# Designing an antibody Fv against toxin YoeB

A phenylalanine with an arginine right beside it marks the middle of this site on toxin YoeB from Candidatus Uhrbacteria bacterium. The binder is an antibody Fv, with residues numbered sequentially along each chain. All structures and binding changes here are computational predictions, unconfirmed by measurement.

Target sequence: MPPEILRITEKKHIIPYLEARQLMQQYEKVKAQLLSGDTFRTSFKELNPQNSGIWSFRINKQFRAHSIFNGNTLRVYKIDNHQ

Starting Fv: VH: EVQLVESGGGLVKPGGSLKLSCAASGFTFSKYAMSWVRQSPEKRLEWVAEVSGSSLFIYYPDTLTGRFTISRDNAKNTLYLEMTSLRSEDTAMYYCASERYFFEYWGQGTLVTVSA VL: DIVMTQSPSSLAVSVGEKVTMSCRSSQSLLDDDGTSSKLAWFQQKPGQSPKMLIYWASTRYSGVPDRFTGSGSGTDFTLTISSVQAEDLAVYYCKQFDDDYTFGGGTKLEIK

Modelled complex:
Amino acid sequence: MPPEILRITEKKHIIPYLEARQLMQQYEKVKAQLLSGDTFRTSFKELNPQNSGIWSFRINKQFRAHSIFNGNTLRVYKIDNHQ
Amino acid sequence: EVQLVESGGGLVKPGGSLKLSCAASGFTFSKYAMSWVRQSPEKRLEWVAEVSGSSLFIYYPDTLTGRFTISRDNAKNTLYLEMTSLRSEDTAMYYCASERYFFEYWGQGTLVTVSA
Amino acid sequence: DIVMTQSPSSLAVSVGEKVTMSCRSSQSLLDDDGTSSKLAWFQQKPGQSPKMLIYWASTRYSGVPDRFTGSGSGTDFTLTISSVQAEDLAVYYCKQFDDDYTFGGGTKLEIK
Repeated sequence: MPPEILRITEKKHIIPYLEARQLMQQYEKVKAQLLSGDTFRTSFKELNPQNSGIWSFRINKQFRAHSIFNGNTLRVYKIDNHQ
Repeated sequence: EVQLVESGGGLVKPGGSLKLSCAASGFTFSKYAMSWVRQSPEKRLEWVAEVSGSSLFIYYPDTLTGRFTISRDNAKNTLYLEMTSLRSEDTAMYYCASERYFFEYWGQGTLVTVSA
Repeated sequence: DIVMTQSPSSLAVSVGEKVTMSCRSSQSLLDDDGTSSKLAWFQQKPGQSPKMLIYWASTRYSGVPDRFTGSGSGTDFTLTISSVQAEDLAVYYCKQFDDDYTFGGGTKLEIK
């Protein structure tokens, strides 16, 4: 079971990447869903292999965020273009 | 200990209205998404509504006609379901359920009977 | 809506027997990344509310005994109980979470 998510932060390149692709509104919605405890609608899951410590969540059909925990902070470090 | 206690069920005539409540304790209510799920006399389960912890996101199945309204009062740790224009097919046990990440809790249900 | 079909509708077994029950969806539940299916299994014992057994098709919910195994992917899913116990008397439901939520009609497990 993952830690409770109390905060979501991003590495410095993440927000510019999302802005350039007009994904910020969708991303902010998904962050609010995660902070409200949603795991199903956001497809929040740990990536393979088991115990990787890397957690993904869905921004839309094409893009996912990859993240890691530091305590109760979920830090987004990569946006994956799932094509 | 997590507890979810539904109330407000009862007998109502077709076309009537009813407001269900779900009192929550044992967890930080405002952090949990809340849902209503009903179970017919034939034991079929149907998801009815969902509201996020902050109330920013509210969901209903496409198959419902907009007769139901989910809401929550985080200061009172209470979830609500307002039902209007009730029909006999709305007769069911109504459960509230909470979900945060991979934790899921259910109440014991409140019975709604819609009969002439 | 995604239609979930379960079979059989009921079955009866003796304690210690292996039980297999099926759940089929009208469309693929495979997540966009092709790795996991958006399917959960629930158990409802007599007089109780449902409780989650399995999510992501094969991941056991916390505290679920390892005799419960979820398998399958895409459209065809199976719940297996390797050695049925008396307390497993229940109705078992599958639920998709790919597009909102839809439950199957249930499989009633009886103990002879």

That central pair is the target's F40 and R41. Heavy-chain CDR-H3 lies between them and the target's N-terminus, while acidic residues in light-chain CDR-L1 face the target's K45, R58 and R64. Each candidate is built on the current lead and compared with it, beginning with the starting Fv.

## CDR-H2 and the target's R41

The first candidate combines heavy-chain E50D and G53H with light-chain F97W. E50 forms a salt bridge with the target's R41 while sitting near its like-charged D38, G53 grazes S36, and F97 rests against F40. The set is predicted to destabilize the complex strongly. No reliable pose emerges, so the cause is open: a shorter acid may miss R41, or the larger rings may crowd the interface.

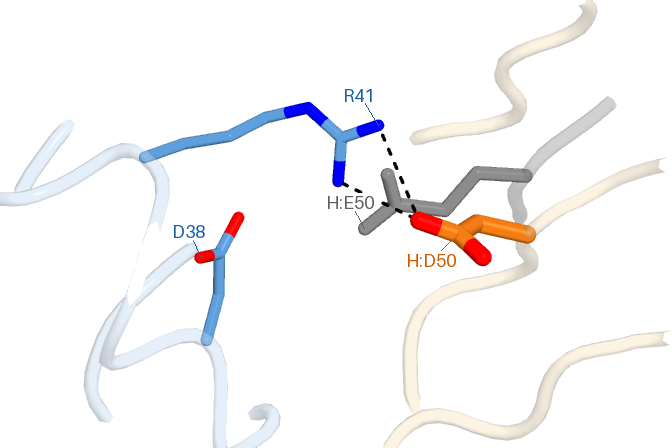
Heavy-chain E50D beside the target's D38 and R41, with the old side chain gray, the new one orange and target residues blue. Throughout, dashed lines are the polar contacts of just the one model drawn; the discussion ignores those that don't recur across predictions.

Heavy-chain Y59Q comes alone, replacing a tyrosine that hydrogen-bonds to the target's Q33 and leans on R41. It is predicted to destabilize the complex severely, leaving the pose uncertain. Glutamine can still hydrogen-bond, so the likely loss is the ring's reach and its flat face against the arginine.

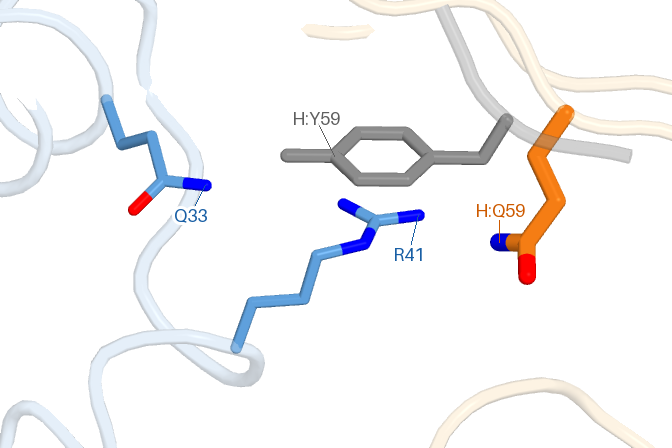
Heavy-chain Y59Q with the target's Q33 and R41.

## The target's N-terminus and basic patch

Next are heavy-chain G53F and F103W with light-chain D33G. G53 skims the target's S36, F103 touches M1, and D33 pairs with K45 while lying against R64 and H82. The predicted result is a much less stable complex, with no dependable geometry. Added bulk and the lost salt bridge are both plausible causes.

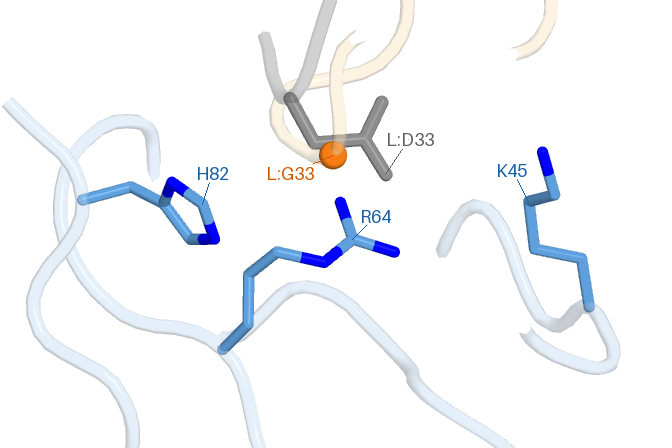
Light-chain D33G with the target's K45, R64 and H82.

Heavy-chain F103P arrives with light-chain D32E and Y101F. F103 contacts the target's M1, D32 bridges to R58 and touches K61, and light-chain Y101 both hydrogen-bonds to and lies against R41. Together they are predicted to destabilize the complex. The pose is unresolved, though phenylalanine necessarily gives up the tyrosine hydroxyl and proline may distort CDR-H3.

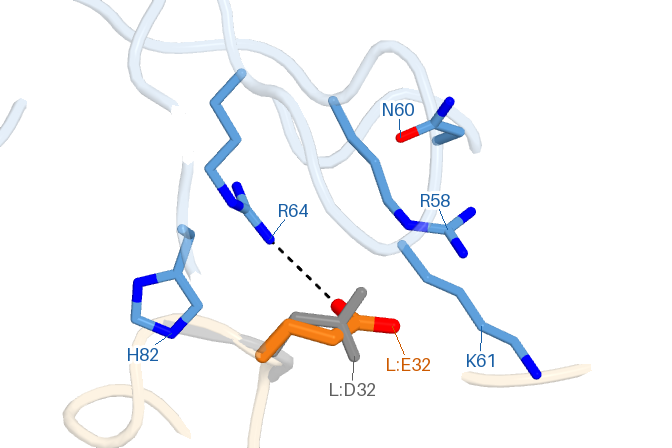
Light-chain D32E among the target's R58, N60, K61, R64 and H82.

Another candidate joins heavy-chain F102I to light-chain D33N and T35W. F102 nestles among the target's M1, P2, T39 and W55, while D33 and T35 meet K45 through a salt bridge and a hydrogen bond, respectively. This is predicted to destabilize the complex greatly. Without a trustworthy pose, I can only suspect the missing aromatic ring or the disturbed K45 contacts.

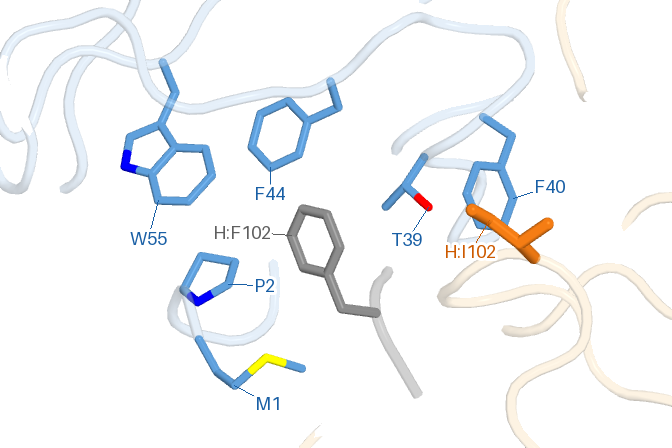
Heavy-chain F102I, laid onto the earlier design's pose, with the target's M1, P2, T39, F40, F44 and W55.

## Around the target's D38 and F40

Heavy-chain E50Q and F57D are tried with light-chain W56S. E50 pairs with the target's R41, F57 covers the helical residues K29, A32 and Q33, and W56 lies over S43 and K45. Strong destabilization is predicted, and the binder finds no clear placement. Removing two broad rings and a charge at once may simply cost too much contact.

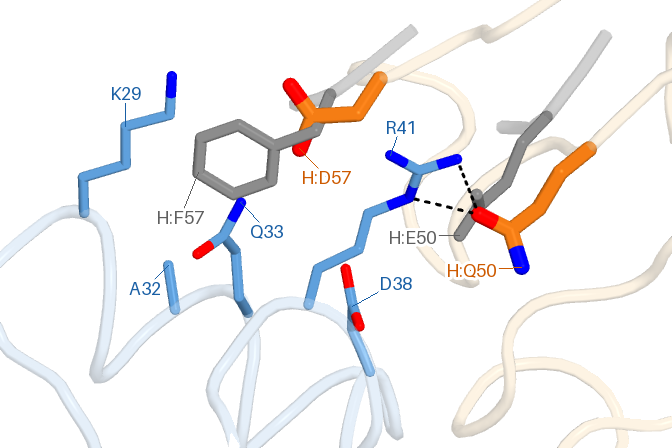
Heavy-chain F57D and E50Q with the target's K29, A32, Q33, D38 and R41.

Heavy-chain E99R reverses the charge of a residue lying against the target's F40. This single edit is predicted to stabilize the complex and becomes the current lead. The arginine keeps the F40 contact and adds a salt bridge to the target's D38, probably suiting that acidic neighbor better than glutamate does. Elsewhere, heavy-chain K31 and Y32 gain hydrogen bonds, while light-chain D100 loses its bridge to R41.

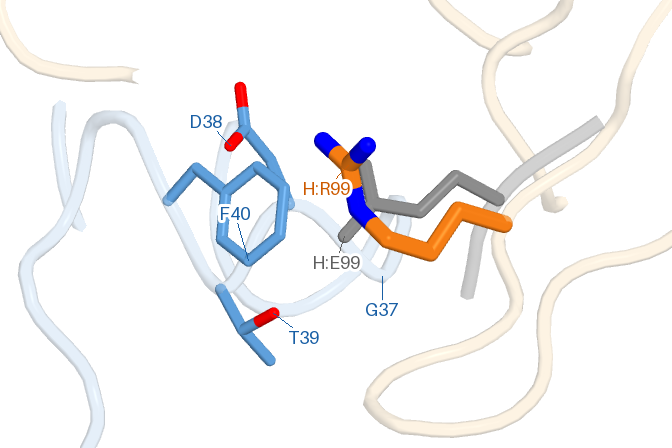
Heavy-chain E99R with the target's G37, D38, T39 and F40.

Heavy-chain E50N and S52E then come with light-chain S62T. E50 bridges to the target's R41, S52 brushes S36, and S62 has no consistent target contact. Predicted stability is essentially unchanged, so the current lead stays. N50 hardly reaches R41, but E52 takes over the salt bridge, along with the awkward proximity to D38. The acid seems able to move, provided R41 still has a partner.

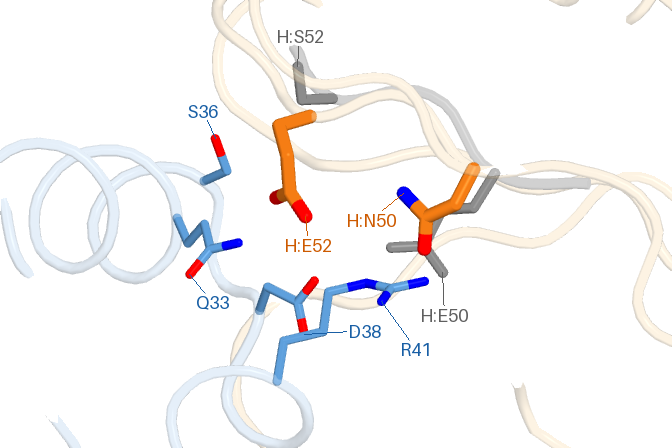
Heavy-chain S52E and E50N with the target's Q33, S36, D38 and R41.

## CDR-H1 and the light-chain loops

The next candidate carries heavy-chain K31Q and light-chain D33E and F97W. K31 touches the target's E4 and hydrogen-bonds to the backbone of I5 and L35, D33 pairs with K45 and R64, and F97 meets F40. The combination is predicted to destabilize the complex. E33 and W97 retain the old contacts, whereas Q31 hydrogen-bonds to E4 but loses the backbone bonds, and heavy-chain Y32 and A33 also lose contacts. A loosened CDR-H1 is a possible explanation.

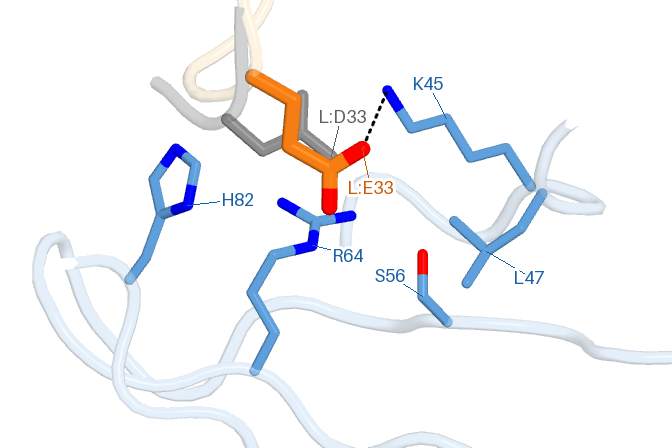
Light-chain D33E with the target's K45, L47, S56, R64 and H82.

Heavy-chain A33L is combined with light-chain T35Y and F97Y. A33 makes a backbone hydrogen bond with the target's S36, T35 hydrogen-bonds to K45, and F97 sits against F40. These edits are predicted to stabilize the complex, and all are carried forward. L33 now lies against G37 and D38, Y97 keeps F40, and Y35 just reaches L47 and N48. Heavy-chain K31 and R100 gain salt bridges with E4, although K31 again loses its backbone bonds, so those cannot be essential. Leucine may fill spare room, but its share is not isolated.

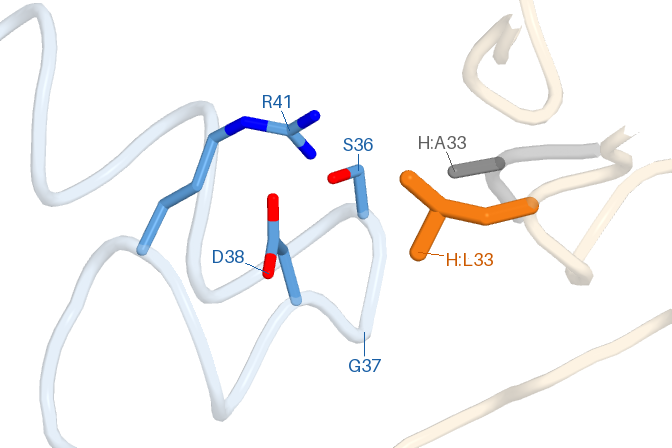
Heavy-chain A33L with the target's S36, G37, D38 and R41.

## CDR-H3 together with the light chain

Heavy-chain R99V accompanies light-chain D32Y and W56F. R99 pairs with the target's D38 and touches F40, D32 engages R58 and K61, and W56 covers S43 and K45. The complex is predicted to be heavily destabilized, with no credible pose. Valine cannot make the D38 salt bridge, a likely cost, though the other edits may contribute.

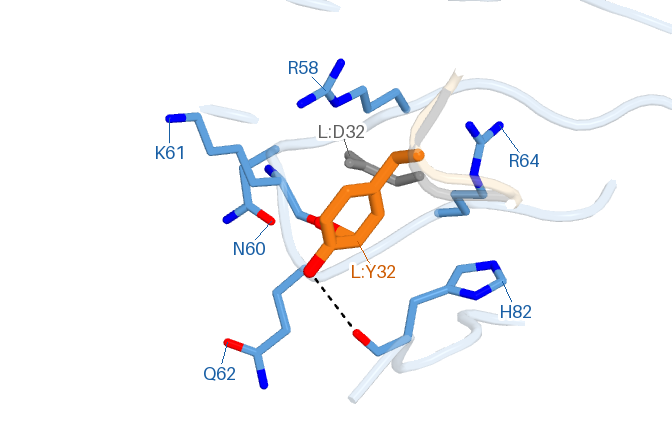
Light-chain D32Y with the target's R58, N60, K61, Q62, R64 and H82.

Heavy-chain R99S and Y101H come with light-chain D31K. R99 bridges to the target's D38, heavy-chain Y101 spans E4, I5, G37 and T39, and D31 bonds to S43, K45 and R64. This too is predicted to destabilize the complex sharply. The geometry is uncertain, but the edits remove the D38 partner, shrink a central ring and put lysine near basic target residues.

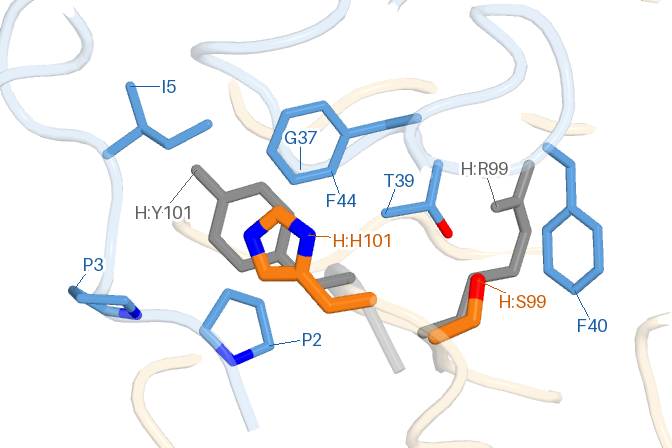
Heavy-chain Y101H and R99S with the target's P2, P3, I5, G37, T39, F40 and F44.

Heavy-chain F103R and E104Q are paired with light-chain D98Y. F103 rests on the target's M1, E104 grazes F40, and D98 has no lasting target contact. The trio is predicted to stabilize the complex and becomes the current lead. The new side chains make little or no contact, so they do not directly explain the gain. Light-chain K38, however, now hydrogen-bonds to the F40 backbone and no longer sits near the like-charged R58, suggesting an indirect adjustment.

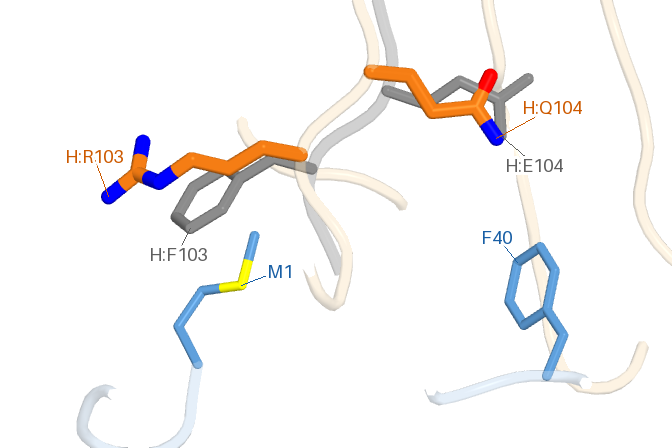
Heavy-chain F103R and E104Q with the target's M1 and F40.

Heavy-chain F102Y is tested with light-chain D31I and D32S. F102 touches the target's P2 and T39, D31 bonds to S43 and R64, and D32 pairs with R58 beside K61. The edits are predicted to stabilize the complex and are kept. Y102 contacts M1, T39 and F40 and hydrogen-bonds to the F44 backbone, plausibly through its added hydroxyl. I31 makes only glancing contact, S32 settles against H82 with a backbone hydrogen bond, and light-chain Y35 bonds to the N48 backbone. These gains may outweigh the lost salt bridges, including that of light-chain D33 with K45.

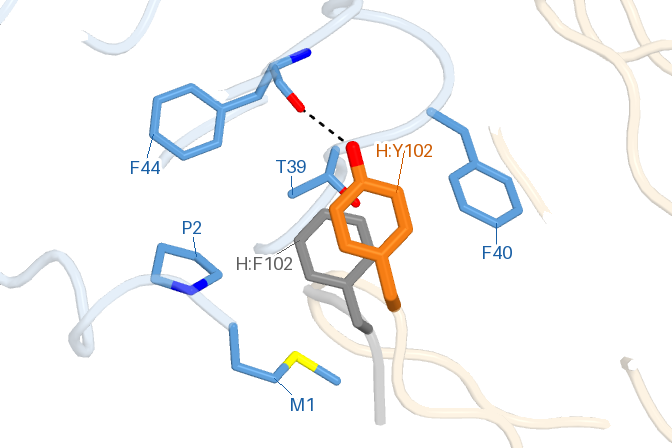
Heavy-chain F102Y with the target's M1, P2, T39, F40 and F44.

Heavy-chain F57T and Y102W are combined with light-chain Y35E. F57 covers the target's K29, A32 and Q33, Y102 bonds to the F44 backbone, and Y35 to the N48 backbone. The set is predicted to destabilize the complex substantially. T57 loses the helix, W102 keeps its packing but drops the F44 bond, and E35 hydrogen-bonds to N48 without the ring's packing. Any of these losses could matter.

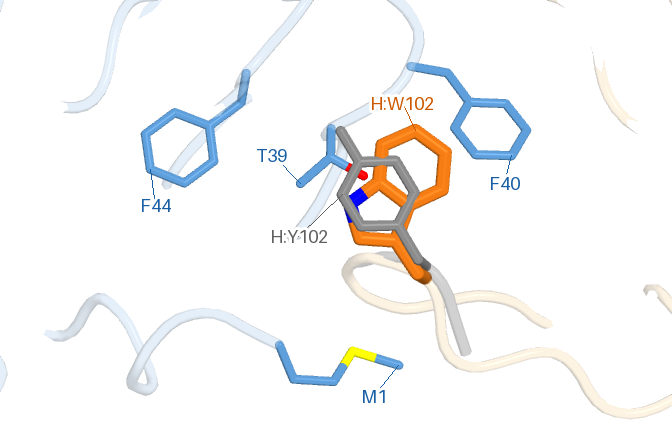
Heavy-chain Y102W with the target's M1, T39, F40 and F44.

## The assembled interface

The best design carries heavy-chain A33L, E99R, F102Y, F103R and E104Q, plus light-chain D31I, D32S, T35Y, F97Y and D98Y. It is predicted to form a far more stable complex than the starting Fv, with a confidently modelled interface.

Final Fv: VH: EVQLVESGGGLVKPGGSLKLSCAASGFTFSKYLMSWVRQSPEKRLEWVAEVSGSSLFIYYPDTLTGRFTISRDNAKNTLYLEMTSLRSEDTAMYYCASRRYYRQYWGQGTLVTVSA VL: DIVMTQSPSSLAVSVGEKVTMSCRSSQSLLISDGYSSKLAWFQQKPGQSPKMLIYWASTRYSGVPDRFTGSGSGTDFTLTISSVQAEDLAVYYCKQYYDDYTFGGGTKLEIK

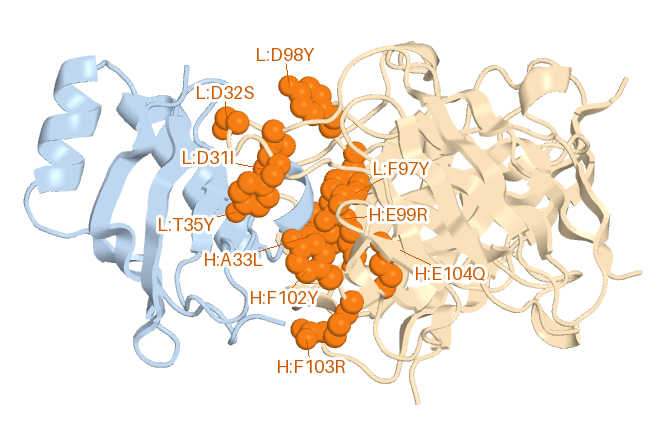
The whole final complex, with the target pale blue, the binder pale orange and side chains that differ from the start as orange spheres.

## What this target wants from a binder

The predictions favor complementary charges around the target's F40: arginine at heavy-chain 99 for D38, and an acid at heavy-chain 50 or 52 for R41. Heavy-chain R100 similarly pairs with E4.

They also favor aromatic contacts. Heavy-chain Y59 and light-chain Y101 flank R41, heavy-chain Y101 and Y102 combine packing with bonds to the target's backbone, and light-chain Y97 meets F40. Heavy-chain F57 and light-chain W56 cover the edges, while heavy-chain L33 lies against G37 and D38. Acids at light-chain 31 and 32 appear dispensable despite the basic patch opposite.

The predictions argue against shrinking those rings, removing heavy-chain R99, adding bulk at heavy-chain 53, or placing tryptophan at light-chain 97 or heavy-chain 102. Only the preferences for heavy-chain R99 over glutamate and Y59 over glutamine rest on single edits; the others are inferred from combinations and modelled contacts.